# Side-chain changes in a minibinder against bacterial acylphosphatase

The target was a bacterial acylphosphatase, a small enzyme that hydrolyses acyl phosphates. The binding site lay along the exposed edge of its beta sheet, with a helix alongside.

Target sequence: MQGAVLIEARRIRVTGRVQGVGFRYFSCEQARRQGLLGWVQNEPDGAVTGWLQGNTEAVQRMLLWLEQGPDAARVLLLEVETCELDPGLQGFDIRR

Starting 92-residue minibinder: DLLLLSDEELLERLLNDAPASVSREAFAALIERAGGARIDSPFEIVPNGVSFSSGWEIFIPPSARAAFQRNPAFFLSVFRDIRERELRRRRQ

In silico complex, binder last:
């Protein structure tokens, strides 16, 4: 029995009350638990953007988590875009 | 038709389906109102959102419903941005 593990990359954008509420910290913690590569970053307009790369099941679990975020966050919208893999990623980091 | 509804009425229809769904007709109307043109790209309704054939997906968490209903202008600005990005993607 041999299952293929699909690897994918997704760019995300989270809109809402998502800065100053621990969103990047808890997102990074969650992504590392899922074995994902990538990053999360605050944007000047108040959004959080990021990159999720890893097996499809882990990416899916992370996307479900991002719809809610940590308790202090209020997510209004989650945008997701399929991207080509970034072979240079080595871990999951908070950017800015 | 749906374009005659207020912003609040359209938002209610968009988010008034069973949990984990979004009204296709209300979504299309909101995008048309926000961007002034209909969406040409195929899309499907998925739990809490829509999925474009291009691989772009948009999710509106159920917990966001009340916030959007209290601020329809903000919601329309978000859909305007969505429409603009989809138009740019189609032309590339």
């Amino acid at each position: 029995m041999q299952g293929a593990v699909l690897i994918e990359a997704r760019r995300i954008r989270v809109t809402g009350r998502v800065q100053g509420v621990g969103f990047r910290y808890f997102s990074c913690e969650q992504a590392r638990r899922q074995g994902l590569l990538g990053w999360v970053q605050n944007e000047p307009d108040g959004a959080v953007t990021g990159w999720l790369q890893g097996n499809t099941e882990a990416v899916q679990r992370m996307l479900l988590w991002l719809e809610q975020g940590p308790d202090a966050a209020r997510v209004l919208l989650l945008e997701v875009e399929t991207c080509e893999l970034d072979p240079g990623l080595q871990g999951f980091d908070i950017r800015r | 038709d749906l374009l005659l509804l207020s912003d609040e009425e359209l938002l209610e229809r968009l988010l008034n389906d069973a949990p984990a769904s979004v009204s296709r007709e209300a979504f299309a109307a909101l995008i048309e109102r926000a961007g002034g043109a209909r969406i040409d790209s195929p899309f499907e309704i998925v739990p809490n959102g829509v999925s474009f054939s291009s691989g772009w997906e948009i999710f509106i968490p159920p917990s966001a419903r009340a916030a959007f209903q209290r601020n329809p202008a903000f919601f329309l600005s978000v859909f305007r941005d969505i429409r603009e990005r989809e138009l740019r993607r189609r032309r590339q």

The target's edge ran from a greasy stretch, V75 through L78, into a more polar one with E79, E81 and T82. R10 and R13 sat on the neighbouring strand and E67 on the helix. The binder laid its third strand along this edge, backed by its third and fourth helices.

Nothing was measured in a lab: every structure and effect on binding here was a model's prediction. Each mutant was built on the best design up to that point, called the working design, and compared with it.

## I58->R, F59->Y, A67->Y and R85->Y

On the binder's pairing strand, I58 lay against target L77, while F59 packed against target E67, L78 and V80 and shared a backbone hydrogen bond with L78. In the helices, A67 grazed target L76, and R85 formed a salt bridge with target E79, close to the like-charged R13.

Predicted affinity was far lower, and the starting design stayed. The mutant could not be placed reliably on the target. Putting a charge beside a leucine and removing a salt bridge were both plausible costs, but no single mutation could be blamed.

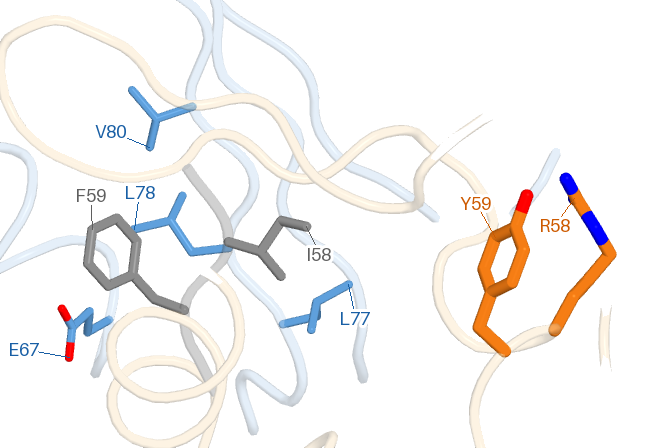
F59->Y and I58->R laid onto the earlier design's pose near target E67, L77, L78 and V80, with old side chains gray, new ones orange and target residues blue. Each close-up shows one of several predicted models, with close polar atoms joined by dashes; a bond that most other predictions lack is treated as absent in the text.

## W56->F

Binder W56, on the pairing strand, rested against target E81.

Computed binding went up, making this the working design. F56 packed against both E79 and E81, and binder R89 gained a hydrogen bond to the backbone of target T82, although I58 eased away from target L77. The smaller ring probably fitted better over the glutamates, whose carbon stems offer a nonpolar surface below their charged tips.

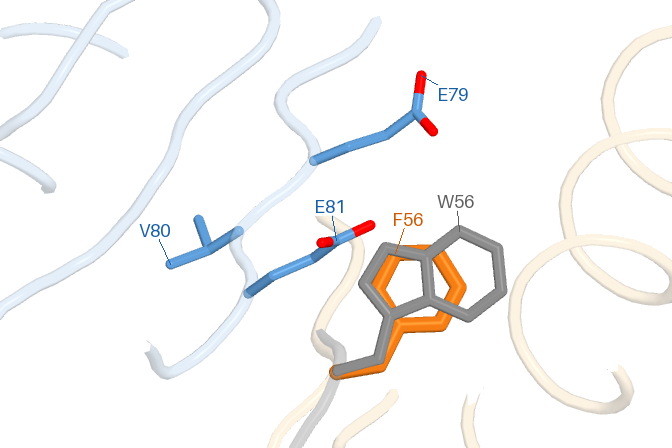
W56->F beside target E79, V80 and E81.

## L3->D, I58->V, A66->E and F75->Y

Binder I58 now only brushed target L77, L78 and E79. L3 near the N terminus, A66 in the third helix and F75 in the fourth had no lasting contact with the target.

Predicted affinity was higher, and all four mutations were carried forward. V58 settled against target L77 and binder F74 packed against target L76, while the other new residues stayed off the interface. Valine favours strands and may have fitted more neatly, but its share of the gain was not isolated.

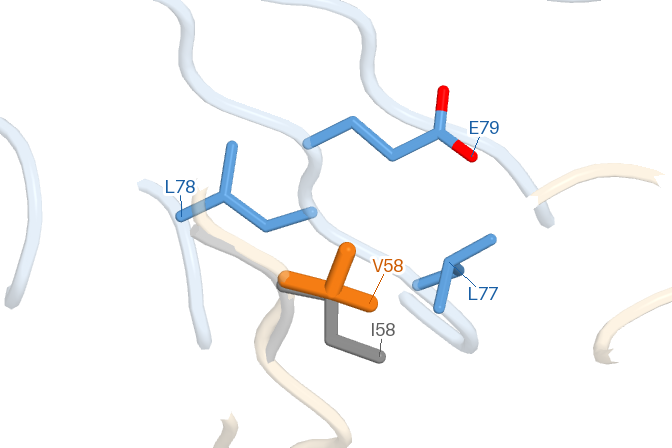
I58->V with target L77, L78 and E79.

## F59->L and L76->A

Binder F59 spanned target E67, L78 and V80. The binder's own L76, in its fourth helix, did not engage the target.

Computed binding went down sharply, so the mutant was dropped. L59 kept its backbone bond and packing with L78 but no longer lay against E67 or V80. Salt bridges from binder E57 to target R10 and from binder R85 to target E81 also vanished, despite new packing at target L77 and T15. Leucine seemed too small to replace the ring, though the alanine may also have unsettled the binder.

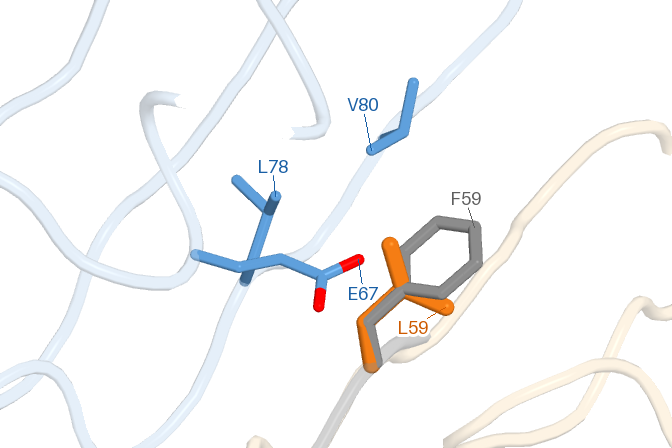
F59->L among target E67, L78 and V80.

## F59->L and F68->M

Here the same change to binder F59 came with one at F68, which packed against target L76 from the third helix.

The working design stayed, as predicted affinity was lower. L59 again held only L78, and M68 lost touch with the target. Binder V58 and F74 let go of target L77 and L76, although Y75 found a hydrogen bond to the L76 backbone. Losing both rings probably thinned the cover over the greasy stretch.

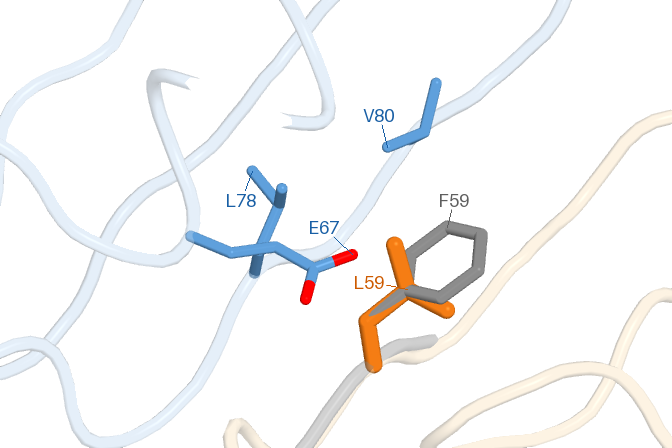
F59->L near target E67, L78 and V80.

## I60->Y

Binder I60, in the loop after the pairing strand, touched target L76 and L77 only lightly.

This single mutation sent computed binding far down and was discarded. Y60 merely grazed L76. Binder A64 lost its packing on that leucine, R89 lost its bond to target T82, and binder R70 came near the like-charged target R74. New contacts with target V75 and T15 did not compensate. The bulky ring may have disturbed how the binder's loop and helices fitted together.

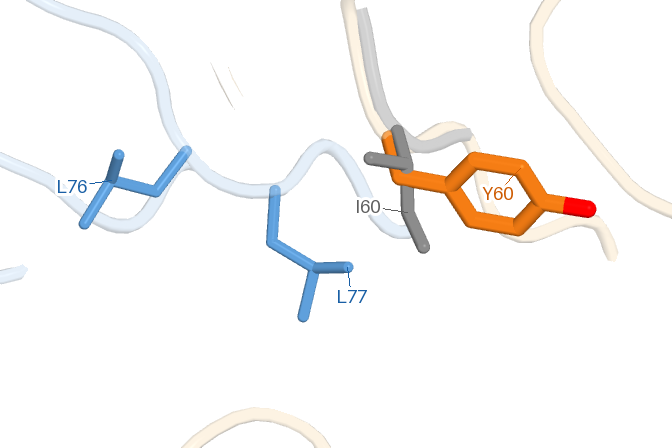
I60->Y next to target L76 and L77.

## A67->H

In the binder's third helix, A67 sat just within reach of target L76.

Predicted affinity came out lower, and alanine was retained. H67 did pack against L76, but binder F74 lost its hold there, and the links from R85 to target E79 and from R89 to target T82 broke. The larger side chain apparently won its contact by displacing more useful ones.

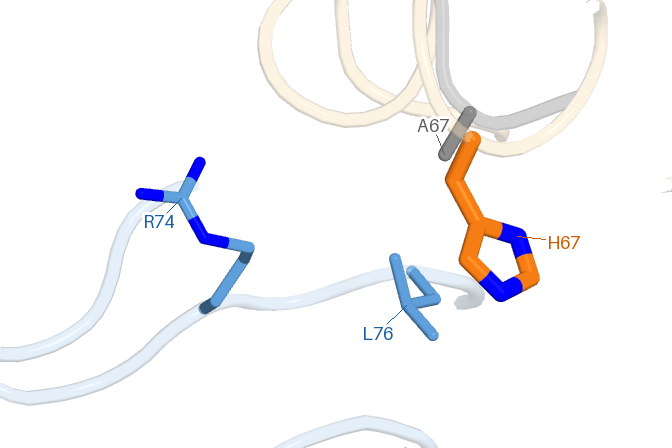
A67->H with target R74 and L76.

## P61->L, P62->L, F68->Y and F74->Y

Binder P61 nestled against target E67 and V75, while P62, at the start of the third helix, made no steady contact. F68 and F74 both leaned on target L76.

A large drop in computed binding left the working design unchanged. L61 kept the proline's contacts and added packing and a backbone hydrogen bond with L76, using an amide hydrogen that proline lacks. But neither tyrosine packed firmly, and binder N48 and R85 lost their bonds to target E67 and E81. A floppier loop or hydroxyls near the greasy patch could each have contributed.

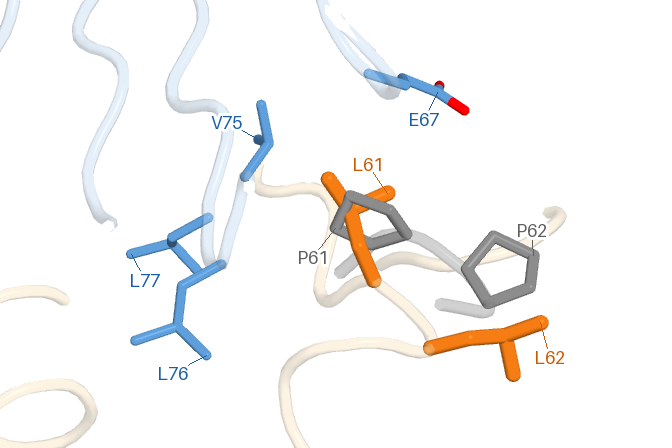
P61->L and P62->L with target E67, V75, L76 and L77.

## G55->K, F56->V, F59->M and F74->W

Along the binder's strand, G55 paired with the backbone of target T82, F56 covered target E79 and E81, and F59 bridged target E67, L78 and V80. From the fourth helix, F74 met target L76.

Predicted affinity was much lower, and none of these mutations was kept. K55 added packing on T82, but V56 reached only E81 and M59 retained just its backbone bond. W74 shifted to target T15 and L77, while binder Y75 moved onto L76 and L77. Polar links to E67, E81 and T82 were lost. Intact strand pairing seemed insufficient without the strand's aromatic rings.

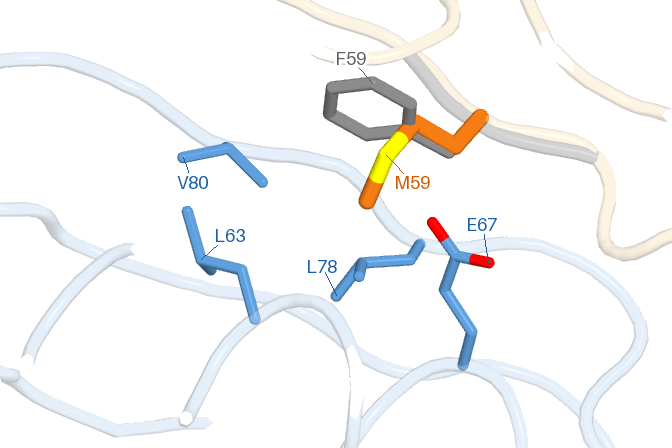
F59->M with target L63, E67, L78 and V80.

## V46->I and L76->R

Neither binder V46, in the first strand, nor binder L76, in the fourth helix, had a steady contact with the target.

Computed binding went up, and this mutant became the working design. Both new residues remained off the interface, and binder V58 actually loosened from target L77, so the contacts did not explain the gain. An effect on the binder's own fold or surface was possible.

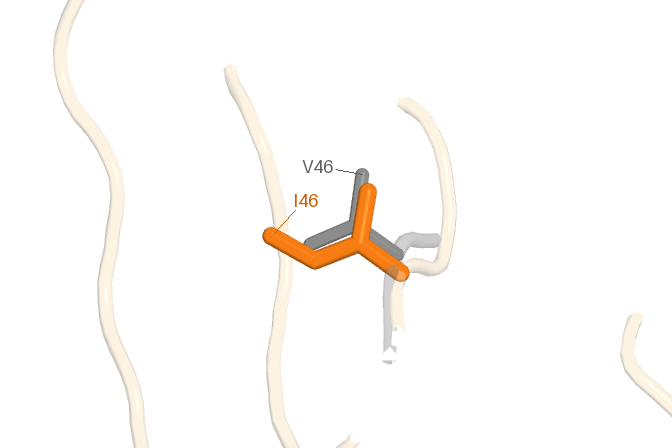
V46->I, with no target residue close enough to be drawn.

## F56->W, E57->R, V58->P and Q69->R

Binder F56 lay over target E79 and E81. E57 formed a salt bridge with target R10 and paired with the backbone of target V80. V58 skimmed target L77 and L78, and Q69 in the third helix stood clear.

With predicted affinity far lower, the mutant was set aside. No trustworthy pose emerged. Arginine at 57 would have faced another arginine, and proline tends to break strands, so either could have undermined the pairing.

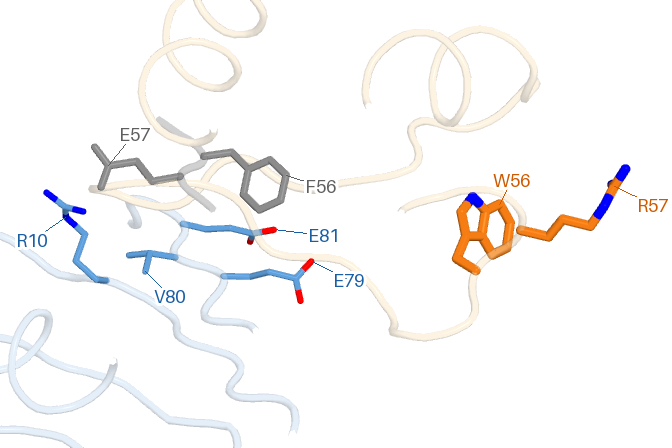
F56->W and E57->R laid onto the earlier design's pose near target R10, E79, V80 and E81.

## F59->Y, S63->G, V78->S and I82->V

Binder F59 sat against target E67, L78 and V80, and S63 brushed target R74 and V75. In the binder's fourth helix, V78 packed against target L77 and I82 grazed target E79.

Computed binding went down, so the working design held. Y59 preserved the phenylalanine's contacts and V82 packed against E79, but G63 lost contact and S78 hardly reached L77. Binder V58 returned to L77, and R89 replaced R85 as partner to target E81. Polar serine beside a leucine, or glycine in a helix, seemed a likelier cost than the tyrosine.

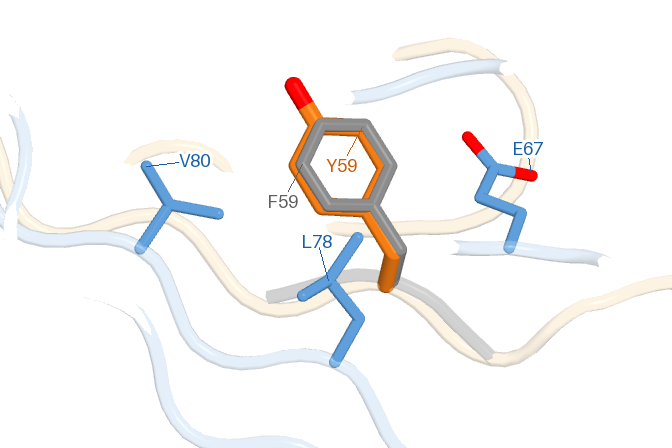
F59->Y among target E67, L78 and V80.

## F74->M

Binder F74 packed against target L76 from the fourth helix.

Predicted affinity was lower with methionine, and phenylalanine stayed. M74 still met L76, while binder V58 gained packing on target L77 and R89 a salt bridge with target E81. The contacts therefore did not account for the decline, though a rigid ring may have supported this corner better than a flexible chain.

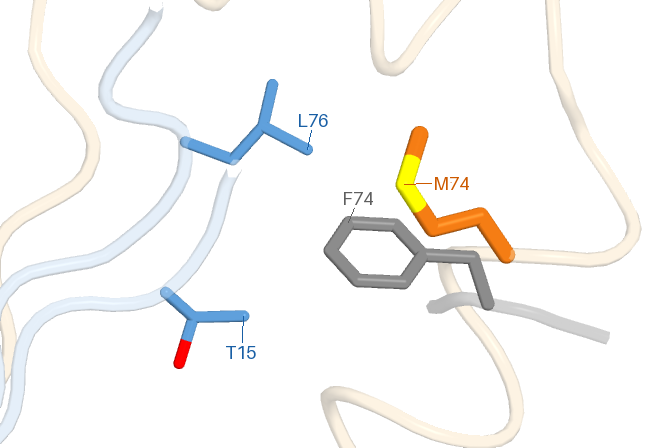
F74->M near target T15 and L76.

## I60->G

This mutation removed the side chain of binder I60, the loop residue in light contact with target L76 and L77.

Computed binding went down steeply, and isoleucine was kept. The model found no dependable pose. Since both tyrosine and glycine were costly here, isoleucine probably filled a space of just its size, holding the binder's binding face in shape.

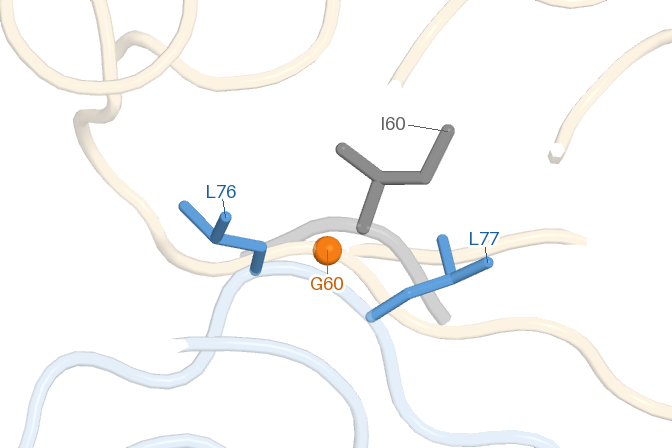
I60->G beside target L76 and L77.

## V58->I, P61->A, S63->G and A64->F

Binder V58 lightly touched target L77 and L78, and P61 packed against target E67 and V75. In the third helix, S63 skimmed target R74 and V75, and A64 rested on target L76.

The mutant had lower predicted affinity and was not adopted. A61 and G63 made backbone hydrogen bonds to L76 and V75, F64 stayed on L76, and I58 made only light contact. However, binder residues 48 and 61 both lost target E67, F74 left L76, and R89 took over target E81 from R85. As with leucine at 61, extra backbone bonding may have come at the expense of the grip on the target's helix.

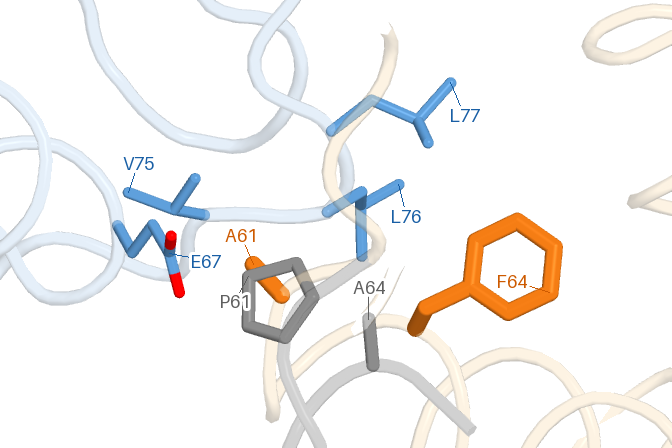
P61->A and A64->F with target E67, V75, L76 and L77.

## R38->P and F56->W

Binder R38 sat in a loop with no lasting target contact, while F56 covered target E79 and E81.

Computed binding went down by a wide margin, and the working design stood. W56 packed only against E79. Binder G55 and R89 each lost a hydrogen bond to target T82, and R89 replaced R85 at E81. This agreed with the earlier preference for phenylalanine at 56, although the proline may have added to the loss.

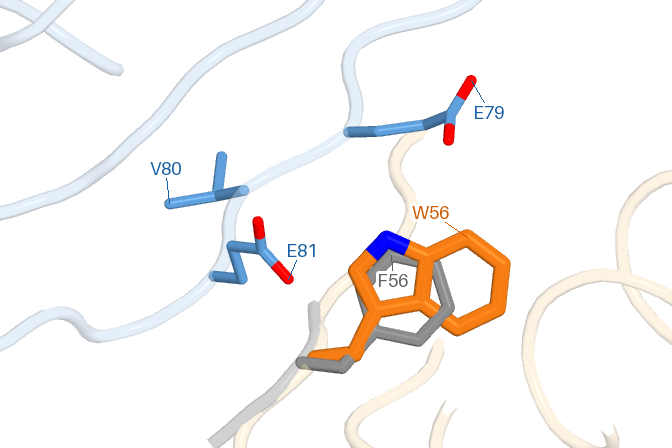
F56->W beside target E79, V80 and E81.

## The best design

The best design came from the V46->I and L76->R mutant, and also carried L3->D, W56->F, I58->V, A66->E and F75->Y. Its predicted affinity was far higher than the starting design's, and its interface was modelled with confidence.

Its sequence: DLDLLSDEELLERLLNDAPASVSREAFAALIERAGGARIDSPFEIIPNGVSFSSGFEVFIPPSAREAFQRNPAFYRSVFRDIRERELRRRRQ

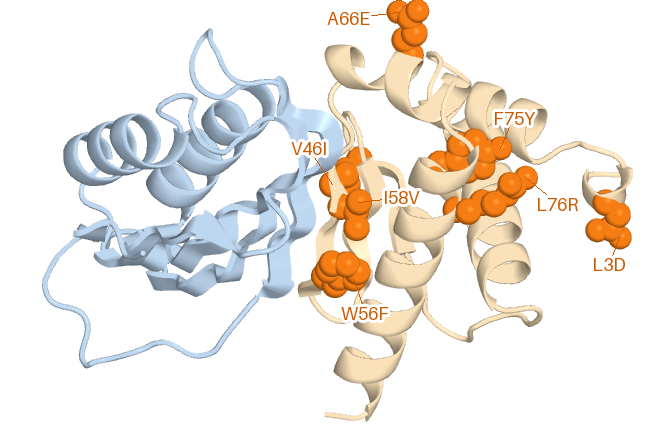
The whole final complex, with the target pale blue, the binder pale orange and side chains that differ from the start as orange spheres.

## What this target wants

The predictions favoured an unbroken binder strand, with G55, E57 and F59 pairing against target T82, V80 and L78. Phenylalanine suited position 56, over target E79 and E81, and an aromatic ring at 59 spanned target E67, L78 and V80 where leucine and methionine did not.

Around the greasy stretch, they favoured proline at binder position 61, isoleucine at 60, small residues at 64 and 67, phenylalanine at 74 against target L76, and nonpolar valine at 78 against target L77. Polar partners completed the interface: binder N48 for target E67, acidic E57 for R10, basic R85 for E79 and E81, and R89 for the T82 backbone.

The clearest things to avoid, each tested alone, were tryptophan at 56, tyrosine or glycine at 60, histidine at 67 and methionine at 74. Combined mutants also argued against proline or arginine in the middle of the pairing strand, and against trading P61 for an extra backbone bond.